# Side-chain replacements in a minibinder against an ISL3 family transposase

The target is an ISL3 family transposase from Enterococcus cecorum, possibly a single domain of it: MSLLNNIKKTCPSTTTFIKKLLSIKDDNITFPTYTDALSEEEVHGVPSKVFSGLLSYPENPYCCPKCGVVGSVIKHTPKASLIQMIPYQNVPTYLRLYKQRYRCKDCDHTFSATTKIVDENCYLSNALKFAILNDLKEKCSMTDIANRYFVSTKTVERILKSYTYEVNPYTYQLPECLLVDEFKGTKDCHSKFCFIFSDGETGKGADPKVAPV

The starting design is a 68-residue minibinder: SNEAYYRRVVEESKEAILDRSASRAQRERALRLLQEAIARYEREGDPRGPELVELNAQMRMFAMLLSR

The predicted pose of the binder on its target:
Amino acid sequence: MSLLNNIKKTCPSTTTFIKKLLSIKDDNITFPTYTDALSEEEVHGVPSKVFSGLLSYPENPYCCPKCGVVGSVIKHTPKASLIQMIPYQNVPTYLRLYKQRYRCKDCDHTFSATTKIVDENCYLSNALKFAILNDLKEKCSMTDIANRYFVSTKTVERILKSYTYEVNPYTYQLPECLLVDEFKGTKDCHSKFCFIFSDGETGKGADPKVAPV
Amino acid sequence: SNEAYYRRVVEESKEAILDRSASRAQRERALRLLQEAIARYEREGDPRGPELVELNAQMRMFAMLLSR
Repeated sequence: MSLLNNIKKTCPSTTTFIKKLLSIKDDNITFPTYTDALSEEEVHGVPSKVFSGLLSYPENPYCCPKCGVVGSVIKHTPKASLIQMIPYQNVPTYLRLYKQRYRCKDCDHTFSATTKIVDENCYLSNALKFAILNDLKEKCSMTDIANRYFVSTKTVERILKSYTYEVNPYTYQLPECLLVDEFKGTKDCHSKFCFIFSDGETGKGADPKVAPV
Repeated sequence: SNEAYYRRVVEESKEAILDRSASRAQRERALRLLQEAIARYEREGDPRGPELVELNAQMRMFAMLLSR
């Protein structure tokens, strides 16, 4: 509870820095002061860096998206989700995103603020997914990619399968957010066994502390 | 003043952290400068105005980020 109150106290300098570090392109995401923004935690048993931030609209939505009544939308308790980000310097990196919720006073519809950095009901940032897809384009092995990004090989396979149905991966044309950095496939990618969190047994994926990889 | 020193350490460390091409040696140097600045901050007992408190918080976060 006190962490959420601190997360709501936006710090502009921290927000600018962390957004640049994590390549977050969403004006509605903000961060608190540095002491509240970064923590070191074990995620799936692995020491990780966790950044905590808030996703909230500047103004409550003008009308309810379900019933259309104007001025009926009020804030509801935020809910956190843990989103896996591109690792910083080979350390697993996560965003704990407190998503502001809203409720219509007239029809009781509830909904959350949304962001394009992660798909609905997904725990992997879109930037991470596209980094993985780009490395697959460079013909790195799935095992090497899983090790590099701290995901399971099953997760790498799932990302490839869902992406190939809509976009031909052999064209190597990826969304702008993945093409703006110094990403480069290596021709020296090696298949090797590594420690992978590929647990389909964590049916508690909604819990931020145990979010699946 | 000490504030100018801390501000310089913060800005140089920020550059080393955000530069994706920074070498391991550059990042290790940044970490050492941060650790020296944090130790100085603790030792000096300067008046704790909001600017100094913020600079110390930034130095500590940057050191944590650069630490293994």

The site centres on a hydrophobic patch formed by the target's helical Phe17, Leu21 and Tyr34 and its strand residue Leu38. Target Glu40 and Lys49, on strands, and Tyr88 and Gln89, in a loop, offer polar partners. The binder covers the patch with helices 1 and 3, while helix 2 reaches the loop. All structures and outcomes here are predictions, untested by experiment.

## 1. p.Arg27Asn and p.Met61Val

Together, p.Arg27Asn and p.Met61Val seem to enhance predicted affinity. Binder Asn27 keeps arginine's hydrogen bond to target Gln89 without lying against that residue. Binder Val61 still meets target Tyr34 and Leu38, trading Phe17 and Ile18 for Thr35, while binder Ile17 gains packing against target Leu21 and Tyr88. Neither replacement can be credited alone, and both are carried forward in the current lead.

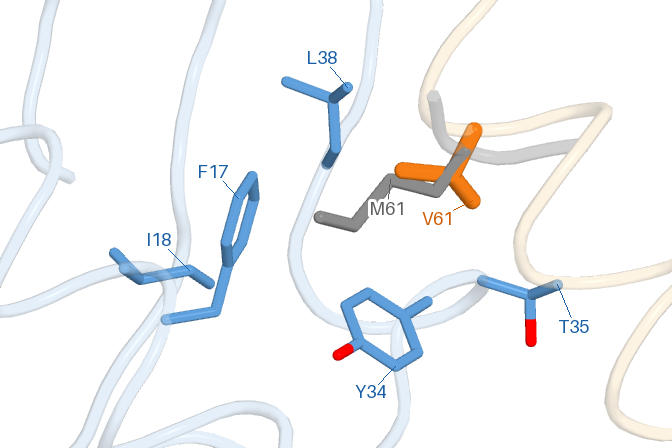
Binder p.Met61Val beside target Phe17, Ile18, Tyr34, Thr35 and Leu38, with the old side chain gray, the new one orange and target residues blue. Throughout, dashed lines are the polar contacts of just the one model drawn; only those that persist from model to model count as bonds in the text.

## 2. p.Arg20Asp, p.Ala57Glu and p.Met64Val

These replacements, applied to the current lead, yield a far looser binder in the prediction. In the lead, binder Arg20 hydrogen-bonds to target Ser23, binder Ala57 grazes target Thr35, and binder Met64 lies along target Leu38, Ser39 and Glu40. The variant cannot be placed reliably, so added negative charge and a shorter reach at position 64 are only possible causes.

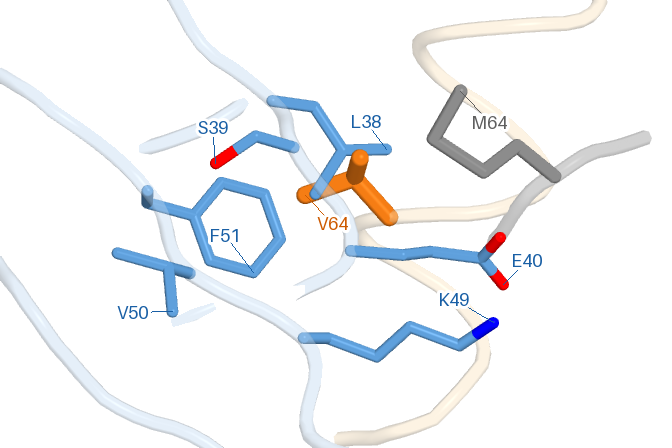
Binder p.Met64Val, overlaid on the earlier pose, near target Leu38, Ser39, Glu40 and Lys49.

## 3. p.Met64Trp

Adding p.Met64Trp is expected to make binding tighter. Tryptophan retains methionine's packing and its backbone hydrogen bond to target Lys49. It also spreads onto target Lys49 and Phe51 and hydrogen-bonds to Glu40, as suits a broad ring with an NH donor.

The pose shifts, bringing binder Ala22 and Arg24 into new hydrogen bonds with target Gln89 and lifting binder Lys14 and Ile17 off target Phe17. This variant becomes the current lead.

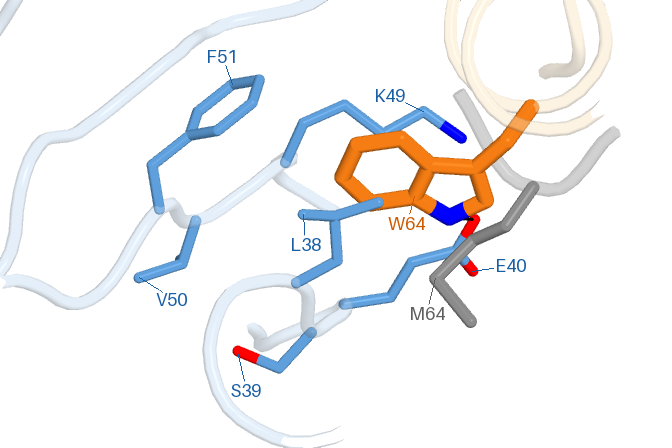
Binder p.Met64Trp beside target Leu38, Glu40, Lys49 and Phe51.

## 4. p.Val61Met

With p.Val61Met, computed affinity decreases sharply. Methionine touches the same target residues as valine, Phe17, Tyr34 and Leu38, so its own contacts do not explain the loss. The binder moves, however, and its Ala22 and Arg24 give up their newly made contacts with target Gln89. The longer side chain may fit poorly in the pose adopted with binder Trp64.

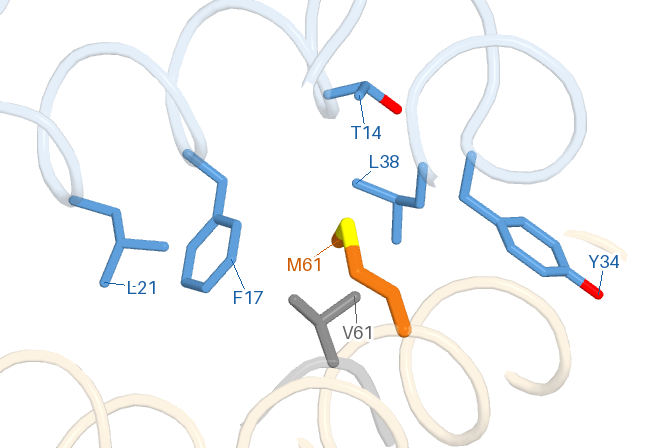
Binder p.Val61Met among target Phe17, Leu21, Tyr34 and Leu38.

## 5. p.Ile17Ala

With p.Ile17Ala installed, the design is predicted to be a much inferior binder. Alanine keeps the backbone hydrogen bond to target Tyr88 and even touches target Phe17. Binder Arg68 gains a salt bridge to target Glu40, but binder Ala22 and Arg24 lose contacts with target Gln89. Isoleucine's bulk may help position the neighbouring binder loop.

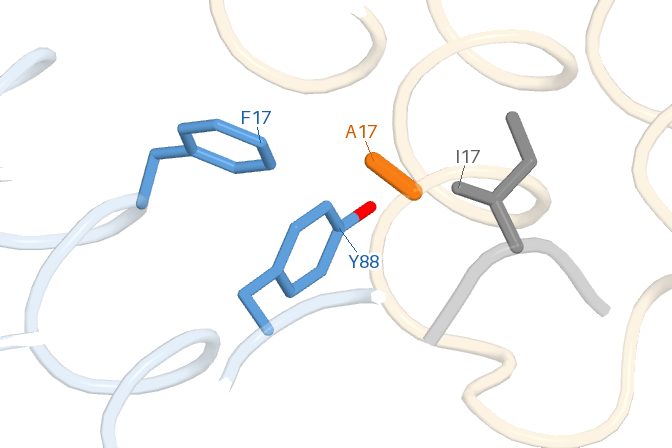
Binder p.Ile17Ala beside target Phe17 and Tyr88.

## 6. p.Glu11Ser, p.Arg20Asp and p.Ser67Arg

This combination seems to diminish modelled affinity greatly. In the current lead, binder Glu11 only brushes target Lys20, binder Arg20 hydrogen-bonds to the backbone of target Pro87, and binder Ser67 hydrogen-bonds to target Lys49. No dependable pose emerges for the variant. Aspartate cannot replace arginine as a donor, and p.Arg20Asp also appears in variant 2, but it is not isolated in either.

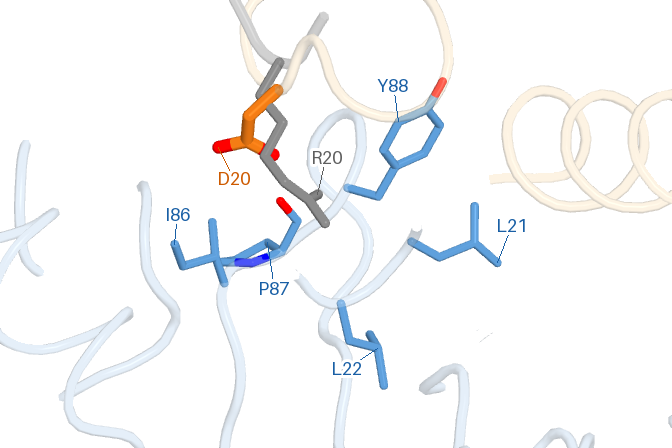
Binder p.Arg20Asp, overlaid on the earlier pose, near target Leu21, Pro87 and Tyr88.

## 7. p.Gln58Phe

Applied to the current lead, p.Gln58Phe yields a predicted binder that is much looser. Both side chains rest on target Phe17, so the ring finds no new partner. Elsewhere, binder Lys14 and Ile17 gain packing, but the hydrogen bonds from binder Asn27 to target Tyr88 and from binder Glu54 to target Ser13 disappear. Accommodating the rigid ring may cost more than it returns.

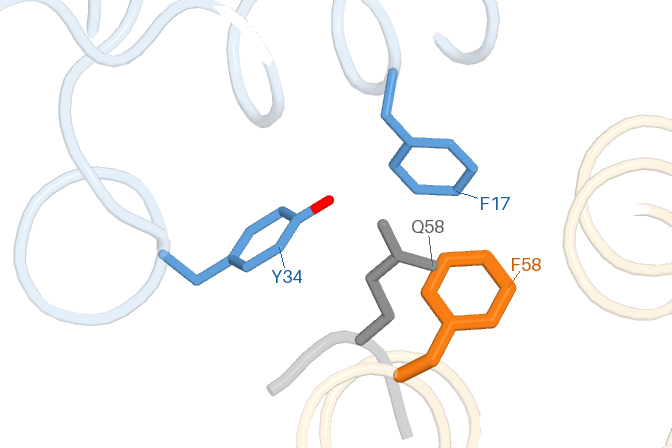
Binder p.Gln58Phe beside target Phe17 and Tyr34.

## 8. p.Arg24Asn

Adding p.Arg24Asn should, by prediction, make binding far weaker. Binder Arg24 lies against target Gln89 and hydrogen-bonds to its backbone, whereas asparagine makes no lasting target contact. The pose shifts, and binder Ala22, Asn27 and Glu54 lose hydrogen bonds too. Asparagine is probably too short to secure the target loop in the same way.

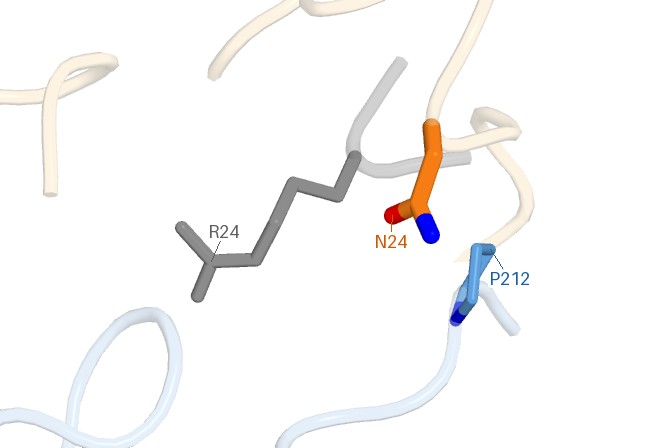
Binder p.Arg24Asn, with the old binder overlaid on the new pose, and target Pro212.

## 9. p.Arg40Leu and p.Val61Met

When p.Arg40Leu accompanies p.Val61Met, affinity is expected to fall steeply. Binder position 40 has no persistent target contact with either side chain, and position 61 keeps its partners. The pose again shifts, with the same losses at target Gln89 as in variant 4. That suggests methionine is enough to account for the fall in this background.

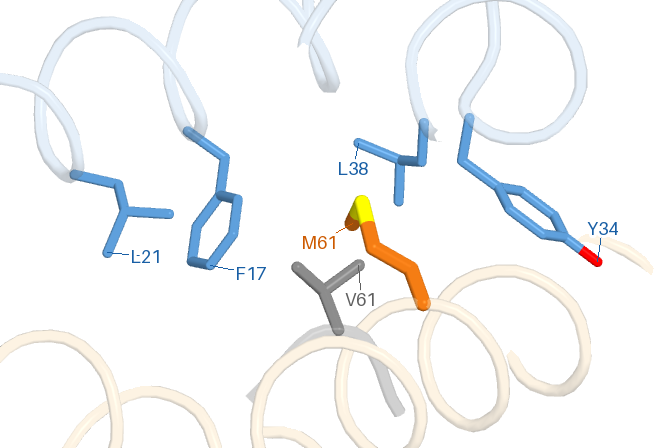
Binder p.Val61Met with target Phe17, Leu21, Tyr34 and Leu38.

## 10. p.Arg24Ala

With p.Arg24Ala in place, the modelled binder proves markedly inferior. Alanine keeps none of arginine's contacts with target Gln89. As the binder moves, its Ala22 and Asn27 lose hydrogen bonds to target Gln89 and Tyr88, respectively. Since alanine generally favors helices, the likelier problem is the missing long side chain, as in variant 8.

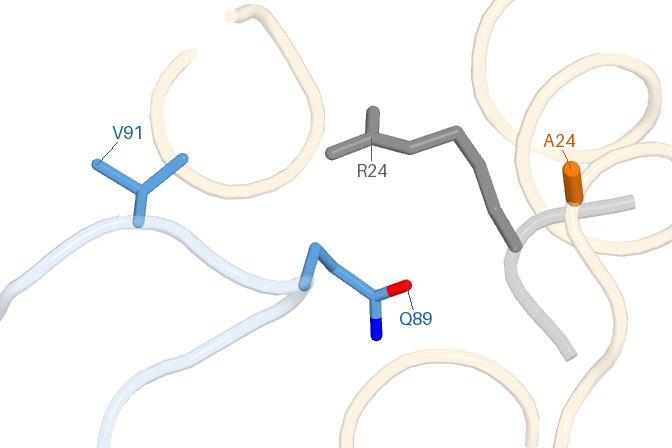
Binder p.Arg24Ala near target Gln89 and Val91.

## 11. p.Ala16Thr, p.Val61Met and p.Trp64Met

These replacements appear to enhance computed affinity. Binder Thr16, like alanine, has no stable target contact, and binder Met61 keeps valine's partners. Binder Met64 stays on target Leu38, Ser39 and Glu40 but gives up tryptophan's extra interactions. The pose shifts: binder Ala22 and Arg24 lose contacts with target Gln89, while binder Lys14 and Ile17 return to target Phe17, with Ile17 also settling against target Tyr88.

Binder Met61, costly alongside Trp64, is thus acceptable alongside Met64 and Thr16. Positions 61 and 64 lie about a helical turn apart, so their sizes may be coupled, though the contacts do not single out a cause for the gain. This variant becomes the current lead.

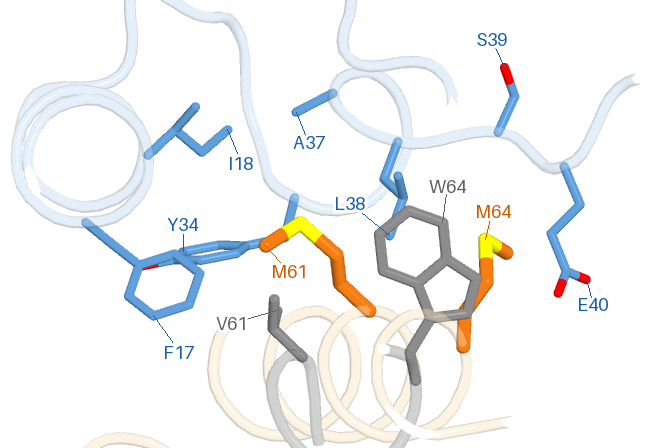
Binder p.Trp64Met and p.Val61Met beside target Phe17, Tyr34, Leu38, Ser39 and Glu40.

## 12. p.Ile17Ala and p.Gln58Arg

This pair, applied to the new lead, is predicted to yield a far looser binder. Beforehand, binder Ile17 sits against target Phe17 and Tyr88, and binder Gln58 against target Tyr34. The variant has no trustworthy placement. Removing hydrophobic bulk and putting a charge beside the aromatic patch could each contribute.

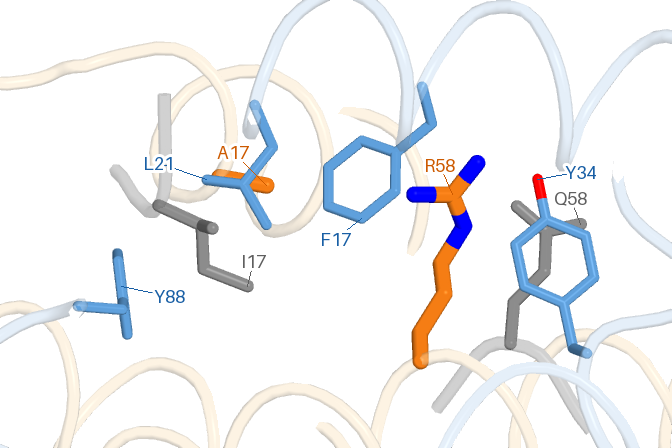
Binder p.Ile17Ala and p.Gln58Arg, overlaid on the earlier pose, near target Phe17, Leu21, Tyr34 and Tyr88.

## 13. p.Leu18Glu, p.Asn27Met and p.Ser67Leu

Adding these replacements is expected to make binding much weaker. In the current lead, binder Leu18 nestles against target Phe17, Lys20 and Leu21, binder Asn27 hydrogen-bonds to target Gln89, and binder Ser67 makes a backbone hydrogen bond to target Lys49. The variant's pose is too uncertain to read. A carboxylate on the hydrophobic patch and the loss of asparagine's amide are plausible penalties, but they cannot be separated.

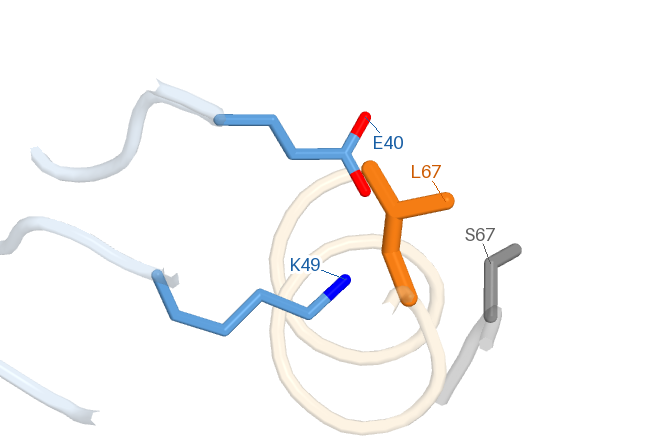
Binder p.Ser67Leu, overlaid on the earlier pose, near target Glu40 and Lys49.

## 14. p.Leu18Tyr

In the case of p.Leu18Tyr, predicted affinity drops substantially. Tyrosine meets target Phe17, Lys20 and Leu21, just as leucine does. Binder Asp19 and Arg20 gain hydrogen bonds to the target loop, while binder Ile17 loses its packing against target Tyr88. These changes do not clearly explain so large a drop, though the flat ring may fit less snugly than leucine.

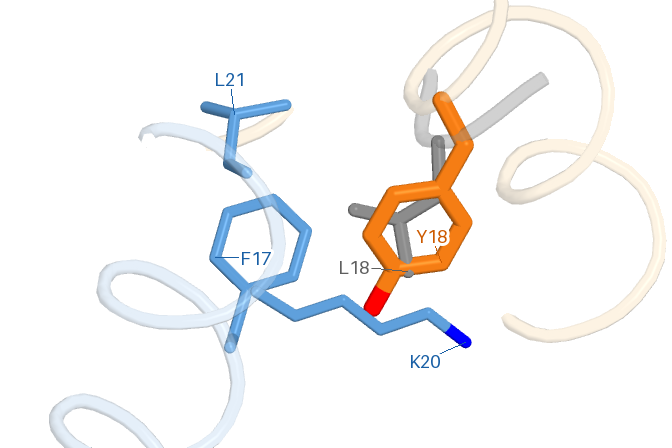
Binder p.Leu18Tyr beside target Phe17, Lys20 and Leu21.

## 15. p.Asn27Arg and p.Met61Arg

With both arginines installed, the design is computed to be a far inferior binder. In the current lead, binder Asn27 hydrogen-bonds to target Gln89, and binder Met61 sits among target Phe17, Tyr34 and Leu38. The variant finds no convincing pose. Because the starting design accommodates Arg27, a buried charge at position 61 is the likelier problem, although it is not tested alone.

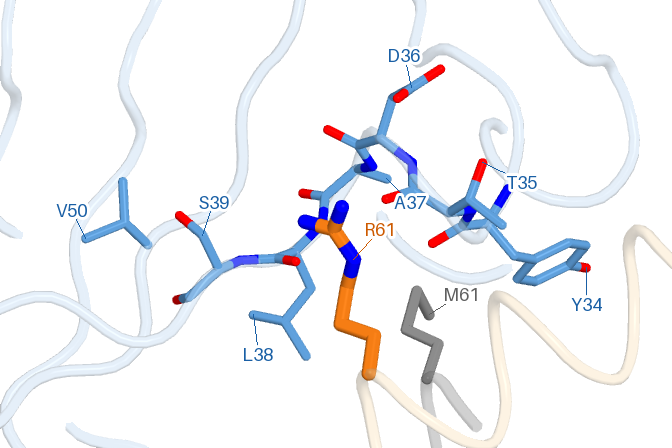
Binder p.Met61Arg, overlaid on the earlier pose, near target Tyr34, Thr35 and Leu38.

## The final design and what the target favors

The best design overall is variant 11: SNEAYYRRVVEESKETILDRSASRAQNERALRLLQEAIARYEREGDPRGPELVELNAQMRMFAMLLSR

It differs from the start only by p.Ala16Thr and p.Arg27Asn, since positions 61 and 64 have returned to methionine. Its interface is modelled with confidence and its predicted binding is far better than the start's, though neither replacement is tested alone.

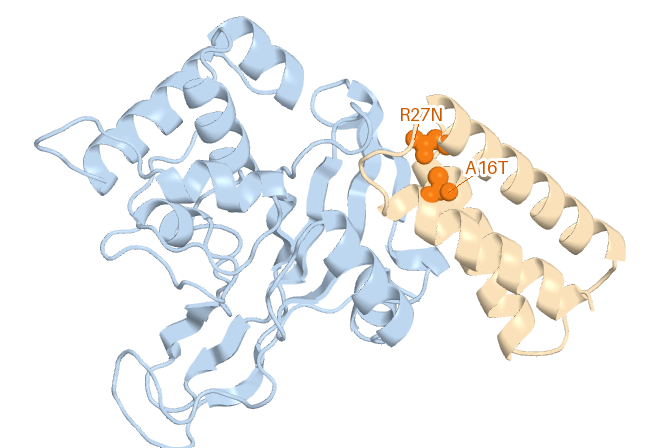
The final complex, with the target pale blue, the binder pale orange, and the changed binder side chains, Thr16 and Asn27, as orange spheres.

The predictions favor largely aliphatic cover for target Phe17, Leu21, Tyr34 and Leu38. Binder Ile17, Leu18, Met61 and Leu65 supply it, supported by Lys14, Gln58 and Phe62. Binder positions 61 and 64 are best chosen together: valine suits Trp64, while two methionines do well in the design carrying Thr16. Around the patch, the favored design makes hydrogen bonds from binder Asn27 and Arg68 to target Gln89, from binder Glu54 to target Ser13, and through the backbone at binder Met64 and Ser67 to target Lys49.

On the binder, the predictions argue against alanine at 17, tyrosine at 18 and phenylalanine at 58, and against shortening Arg24, at least when Trp64 is present. More tentatively, because the evidence comes from combined replacements, they favor keeping Arg20 and Ser67 and avoiding new charges at positions 18, 58 and 61.